# Mutating a nanobody against a Gilliamella DUF1364 protein

The target, a DUF1364 domain-containing protein from Gilliamella, possibly one domain of it: MMIKQVIYRNSKWLDAVKSIEYCVLCGCYCQTQPAHRNEGKGMGMKTDDCACAALCNQCHYQIDNGKELTREERRILLDKAIVLTIIQLARRGKIGVMKA

The starting binder, a nanobody (VHH) of 118 residues: QVQLQESGGGLVQAGGSLRLSCAGSGRLSSNFIVAWFRQAPGKEREFVSSILLIGNIPVYRDSVKGRFTIARDNAANAVYLQMNSLKPEDTAVYYCAAGVDSGDWDYWGQGTQVTVSS

A model of the two together, with the target as the first chain:
């Protein structure tokens, strides 16, 4: 059996991320937006929707365009933020293991 | 096992300035976020500002942006909050907090009183 590589797309996942009322990187209480992981992808390509973080505008800008951060620092911060977002989604019951 | 100690609070006239410091007893990991919160009597604790220790990226609540500056003091193993153009509504106990997860702050200081008189 061959394993297919299909990019995960789910607008409900992104809606759940938007429901997190604070930026998982900086703690600012704000309207968050999904920030996709784009490390290793070509221009204009998005990773899977599950690989995104709930960020405020400031942190999202720093991750995407941060001249104050190195490329490695941006990658570290975004990957941390994605893990923290997944934890929040699971704690809030927004994601879970599907029933058989 | 980090203990946080705030200092620099006090009484100041409106329009004045204060500098708060948050010193750590142990080394703050580079993946920590350090934040200032404040709580006025009878009100909920509110976020004021934070700094991401990786990259030293400051973040501010809207009402203090342009008046307050958060920065890391590498020499003192501390984070400071420079508060300029202070207003009576800034009167509160200010708390320093630190953690890896910004939704679950692991370490807190005991607070320092800031009082702004008109």
């Amino acid at each position: 059996m061959m394993i297919k590589q299909v990019i995960y797309r789910n607008s409900k996942w992104l809606d759940a991320v938007k429901s997190i009322e604070y930026c998982v990187l900086c703690g600012c209480y704000c309207q968050t937006q999904p920030a996709h992981r784009n490390e290793g992808k070509g221009m204009g390509m998005k990773t899977d929707d599950c690989a995104c973080a709930a960020l405020c505008n400031q942190c999202h800008y720093q991750i995407d365009n941060g001249k104050e951060l190195t490329r490695e620092e941006r990658r570290i911060l975004l990957d941390k933020a994605i893990v923290l977002t997944i934890i929040q989604l699971a704690r809030r019951g927004k994601i879970g293991v599907m029933k058989a | 096992q980090v203990q946080l100690q705030e200092s620099g609070g006090g009484l100041v006239q409106a329009g004045g300035s204060l500098r708060l410091s948050c010193a750590g007893s142990g080394r703050l990991s580079s993946n920590f976020i350090v934040a200032w919160f404040r709580q006025a009597p009878g009100k909920e604790r509110e976020f004021v500002s934070s700094i991401l220790l990786i990259g030293n990226i400051p973040v501010y609540r809207d009402s203090v942006k342009g008046r307050f500056t958060i920065a890391r003091d590498n020499a003192a193993n501390a984070v400071y909050l420079q508060m300029n153009s202070l207003k009576p509504e800034d009167t509160a106990v200010y708390y320093c907090a630190a953690g890896v997860d910004s939704g679950d702050w692991d370490y807190w200081g005991q607070g320092t009183q800031v009082t702004v008189s008109s």

The site combines a target loop, Y22 to Y29, and the loop residue L69 with helical residues including Q58, C59, Q62, E73, L77, K80, L84 and R91. The nanobody meets it with all three CDR loops and framework residue F47. Numbering is sequential along each chain and follows no antibody scheme.

All structures and outcomes here are model predictions, and none comes from an experiment. Each trial mutates the running best and is compared with it.

## G55I

What happens when the binder's G55, in CDR2, becomes isoleucine?

Prediction: Binding is greatly reduced. G55 only grazes target E68, L69 and E73, and the mutant cannot be placed reliably. The loop may depend on glycine's small size or backbone freedom.

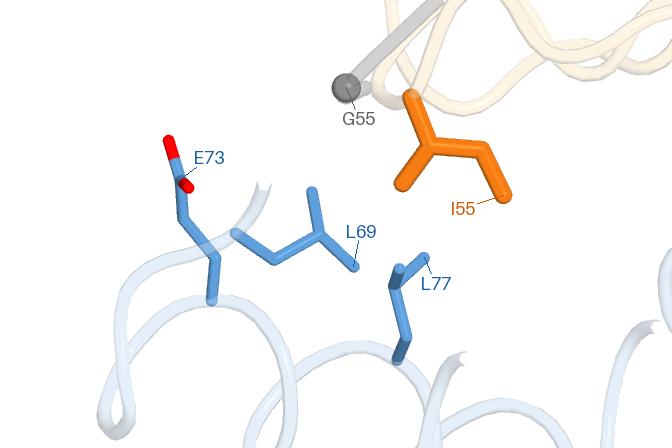
G55I beside target L69, E73 and L77, with the old side chain in gray, the new one in orange and target residues in blue. Throughout, dashed lines are the polar contacts of just the one model drawn; the text counts only contacts that most of the models share.

## N31D

How does the binder fare with N31D in CDR1?

Prediction: Binding is essentially unchanged. Both residues hydrogen-bond to target K80 through their backbone, which may be why the swap matters little. A negative charge near this lysine brings no evident gain, and the starting design remains the running best.

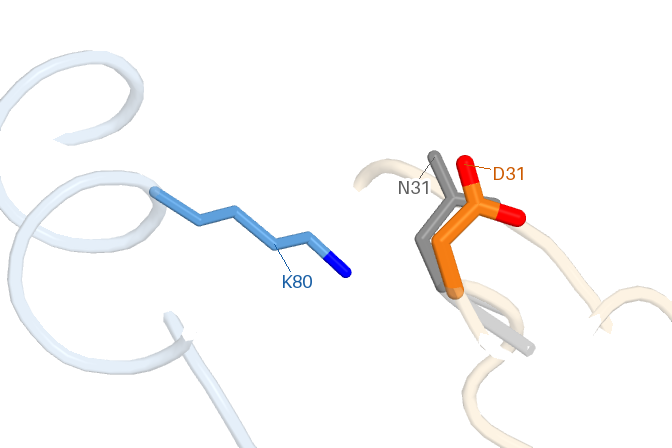
N31D with target K80.

## D101Q

What does D101Q do in the binder's CDR3?

Prediction: The mutation is harmful. D101 rests against target L84, whereas the glutamine variant has no dependable modelled position. Glutamine is longer and uncharged, but the contacts do not show which difference matters.

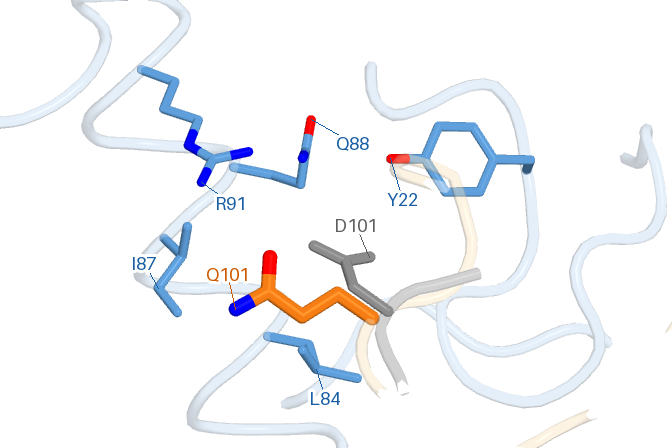
D101Q near target Y22, L84 and R91.

## S102T

What follows when the binder's S102, in CDR3, becomes threonine?

Prediction: Binding is improved, and this design becomes the running best. Serine hydrogen-bonds to the backbone of target C23 and V24. Threonine keeps only the V24 bond, but also fits against V24 and G27. Its extra methyl group probably fills space along the loop while the hydroxyl remains an anchor.

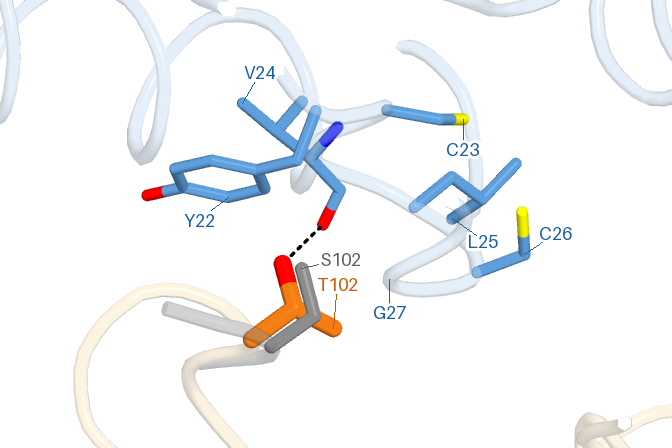
S102T beside target C23, V24 and G27.

## I33Y

What is the effect of I33Y in the binder's CDR1?

Prediction: The mutation is very harmful. I33 makes only glancing contact with target L25, C26 and K80, and tyrosine leaves the complex without a credible arrangement. A light contact need not mean room for an aromatic ring.

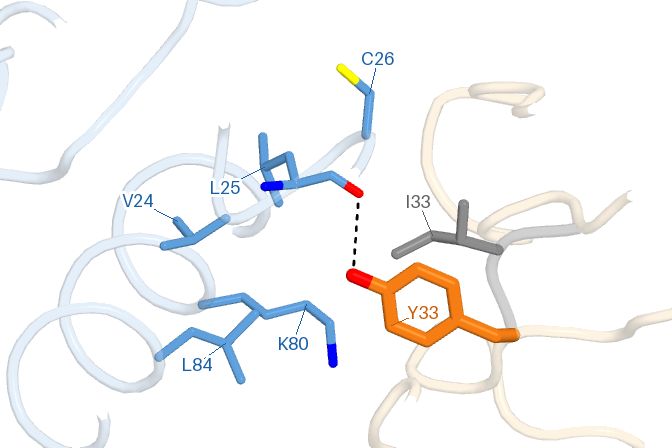
I33Y near target L25, C26 and K80.

## S50M

How does methionine compare with the binder's S50 in CDR2?

Prediction: Binding is sharply reduced. S50 hydrogen-bonds to the backbone of target C26, and no reliable complex emerges with M50. Methionine lacks the hydroxyl and needs more space, either of which could explain the loss.

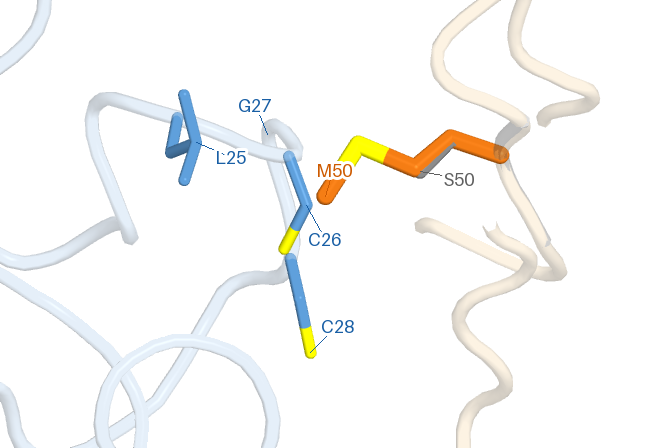
S50M laid onto the earlier design's pose, with target L25, C26, G27 and C28.

## V59W

What comes of V59W in the binder's CDR2?

Prediction: Binding is much reduced. Valine sits against target C26, while the tryptophan variant's placement is uncertain. The large indole ring probably crowds a spot that suits a compact nonpolar group.

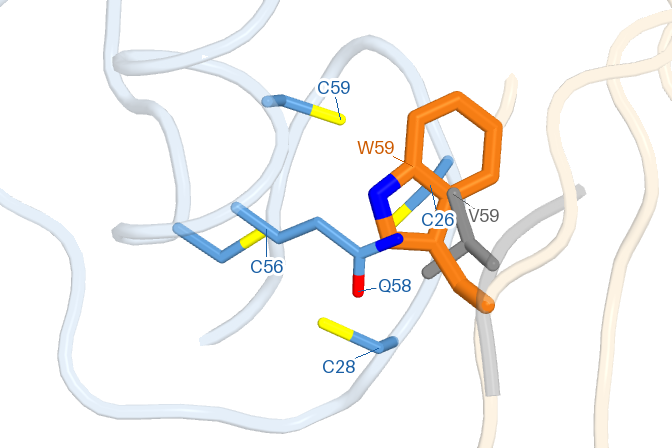
V59W near target C26, C28, Q58 and C59.

## I33V

What happens when the binder's I33 becomes valine?

Prediction: Binding is greatly improved, and I33V joins S102T in the running best. Where isoleucine only skims target L25, C26 and K80, valine nestles against C26. The binder's T102 also recovers the hydrogen bond to the backbone of target C23. Removing one carbon may let the surfaces settle closer, which would also fit the poor result with tyrosine.

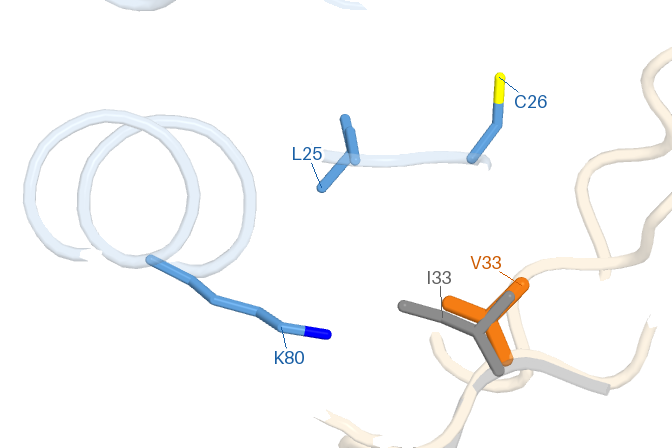
I33V beside target L25, C26 and K80.

## L52V and V100Y

How does the binder respond to L52V in CDR2 together with V100Y in CDR3?

Prediction: The pair is helpful, and both mutations enter the running best. L52 contacts target C26 and L77, whereas V52 contacts L25 and C26, concentrating on the loop. Y100 keeps the backbone hydrogen bond to target K80 and also leans against that lysine, whose long carbon chain can suit an aromatic ring. Neither mutation is tested alone, so the credit cannot be divided.

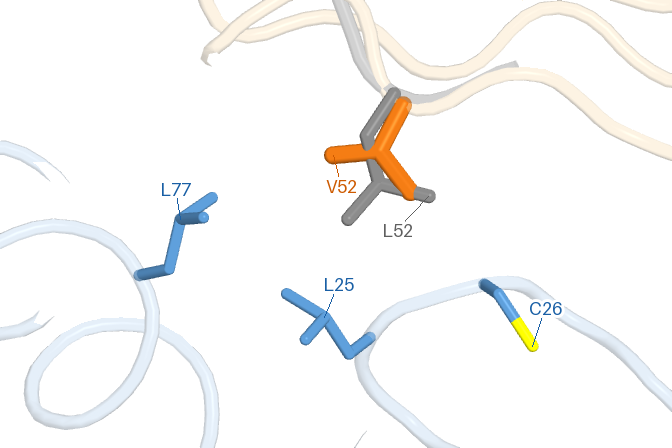
L52V, one of the two mutations, with target L25, C26 and L77.

## I57F

What does phenylalanine do in place of the binder's I57 in CDR2?

Prediction: The mutation is harmless, with binding about the same. Phenylalanine retains isoleucine's contacts with target Q62 and L69 and reaches C59 as well. The ring appears to fit without offering an advantage, and the running best keeps I57.

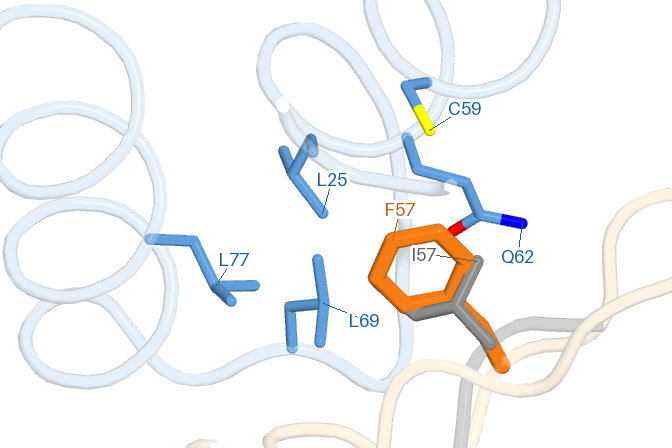
I57F near target C59, Q62 and L69.

## V52Y and D101I

What results from combining V52Y and D101I in the binder?

Prediction: Binding is greatly reduced. Y52 adds target C59 and L77 to valine's contacts with L25 and C26, and I101 lies against L84 as aspartate does. The binder's D104 gains a salt bridge with target R91. Meanwhile, binder T102 picks up target L25 but loses its C26 contact and its hydrogen bond to C23. A disturbed hold on the loop may outweigh the gains, though either mutation could be responsible.

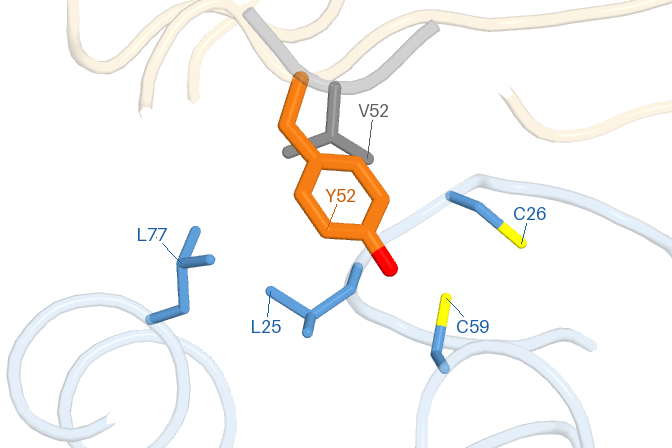
V52Y, one of the two mutations, with target L25, C26, C59 and L77.

## V52F

How does the binder fare with V52F alone?

Prediction: Binding is reduced. Like tyrosine, phenylalanine keeps target L25 and C26 and extends to C59 and L77. Binder I57 gains contact with target E68, and binder Y100 with target L84, but binder V33 loses C26. An aromatic ring at 52 may wedge neighbouring residues out of their close fit with the loop.

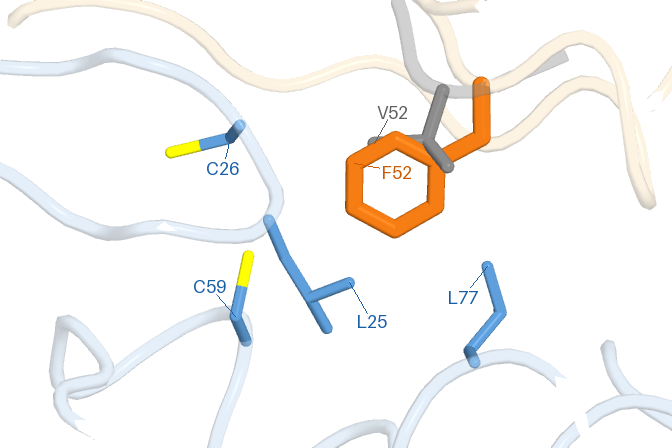
V52F among target L25, C26, C59 and L77.

## S50Y

What happens with tyrosine at the binder's position 50?

Prediction: The mutation is strongly harmful. Serine bonds to the backbone of target C26, but the tyrosine variant yields no trustworthy complex. Tyrosine carries its hydroxyl much farther out, so, as with methionine, the side chain is probably too large to reproduce that short link.

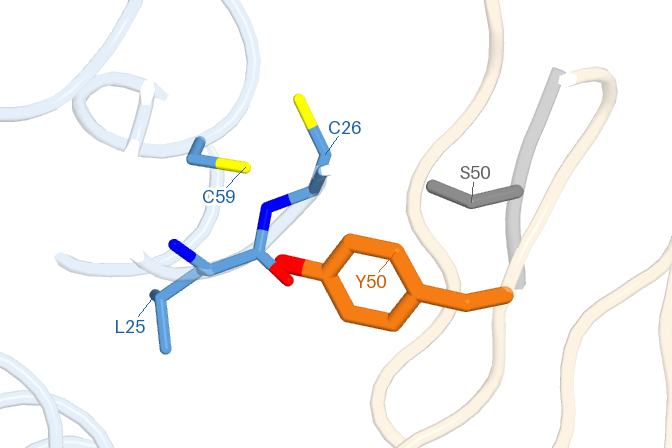
S50Y near target L25, C26 and C59.

## S50D and I54T

What do S50D and I54T do together in the binder's CDR2?

Prediction: Binding is heavily reduced. Beforehand, S50 bonds to the backbone of target C26 and I54 lies against target E73 and L77. Afterwards, the binder's position is unresolved. Charged aspartate cannot donate a hydrogen bond as serine can, and threonine offers less nonpolar surface than isoleucine. Either change, or both, could account for the result.

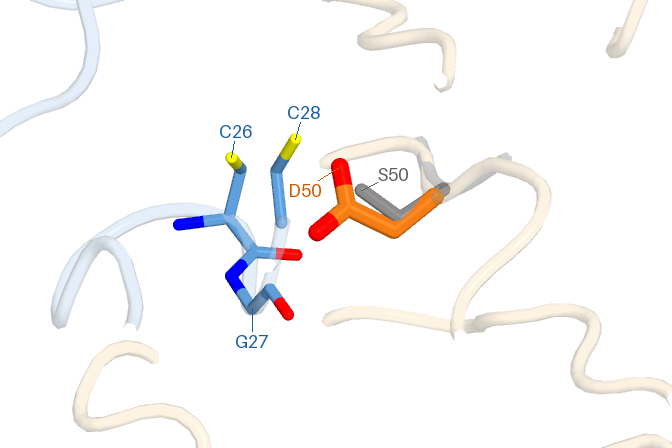
S50D, one of the two mutations, laid onto the earlier design's pose with target C26, G27 and C28.

## T102H

How does histidine compare with the binder's T102?

Prediction: Binding is far weaker. Threonine bonds to the backbone of target C23 and V24 and fits against V24, C26 and G27. Histidine gives all this up and merely brushes target Y22 and L84, although binder W105 gains contact with target G27. The ring seems too bulky for threonine's niche.

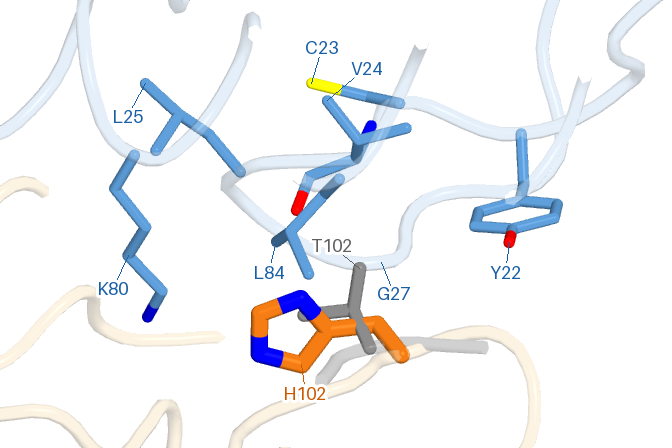
T102H near target Y22, C23, V24, G27 and L84.

## T102I

What is the effect of isoleucine at the binder's position 102?

Prediction: The mutation is harmful. Isoleucine preserves the contacts with target V24, C26 and G27 but loses both hydrogen bonds to the loop's backbone. A new salt bridge between binder D101 and target R91 does not make up the difference. Since both side chains are branched, the comparison suggests that threonine's hydroxyl matters alongside its shape.

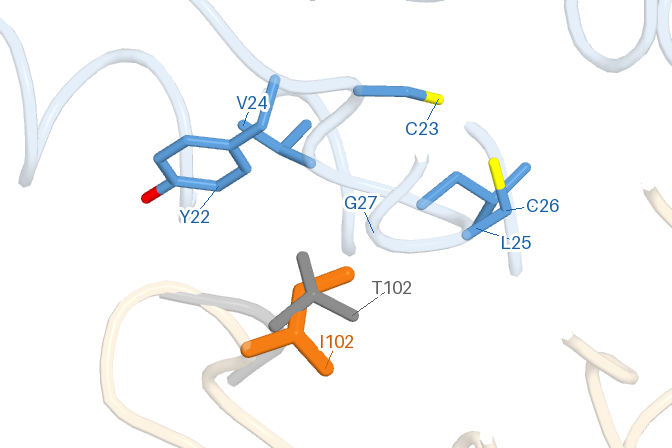
T102I beside target C23, V24, C26 and G27.

## G55M

What follows when the binder's G55 becomes methionine?

Prediction: Binding is greatly reduced. Glycine lightly touches target L69 and E73, while methionine presses against Q62, L69 and L77. However, binder I54 loses target E73, binder I57 loses target L69, and the backbone of binder Y60 loses a hydrogen bond to target Q58. As may be true of isoleucine here, the added side chain seems to disrupt the fit of CDR2.

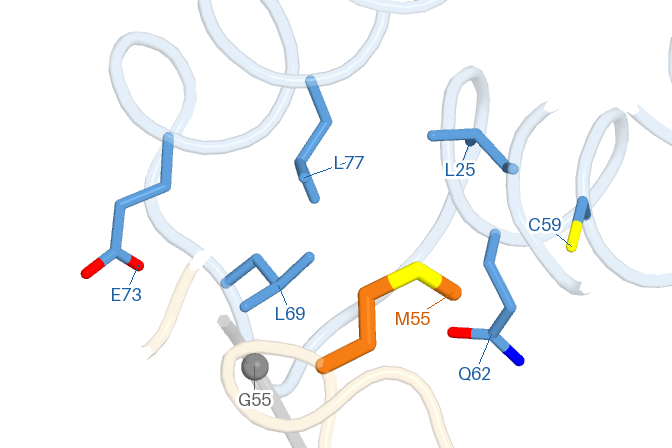
G55M among target Q62, L69, E73 and L77.

## The overall best design

The best design carries I33V, L52V, V100Y and S102T. Its predicted binding is greatly improved over the start, and its interface is modelled with confidence.

Its sequence: QVQLQESGGGLVQAGGSLRLSCAGSGRLSSNFVVAWFRQAPGKEREFVSSIVLIGNIPVYRDSVKGRFTIARDNAANAVYLQMNSLKPEDTAVYYCAAGYDTGDWDYWGQGTQVTVSS

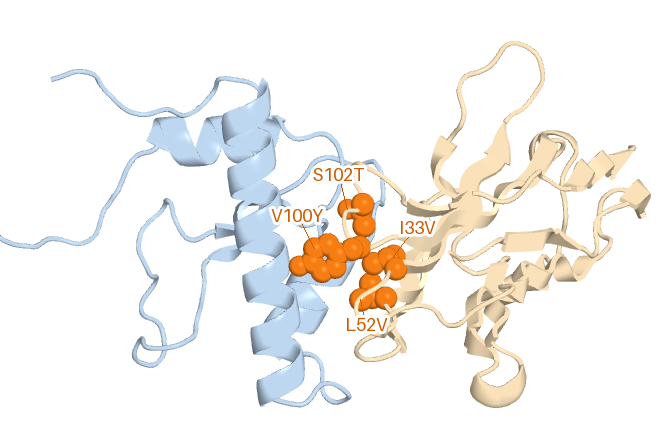
The whole final complex, with the target in pale blue, the binder in pale orange and side chains that differ from the start as orange spheres.

## What this target wants from a binder

The predictions favor a close fit around the target's C23 to C28 loop. Two small hydroxyl side chains on the binder anchor it: S50 bonds to the backbone of C26, and T102 to that of C23 and V24. Compact nonpolar valines at binder positions 33, 52 and 59 surround target C26, while binder F47 covers target G27 and C28.

Beyond that loop, the favored design sets nonpolar I54 against target E73 and L77, and I57 against target Q62 and L69, with glycine at binder position 55. Binder N31 and Y100 hold target K80 through their backbones, and binder Y60 holds target Q58 the same way. Aspartate is preferred to glutamine at 101, beside target L84. V52 and Y100 are supported as a pair, and the binder tolerates aspartate at 31 and phenylalanine at 57.

The predictions argue against aromatic rings at binder positions 33, 52 and 59, large side chains at 50 and 55, and loss of the hydroxyl at 102. Extra contacts, even a salt bridge to target R91, bring no predicted benefit in the variants that loosen the hold on the target loop.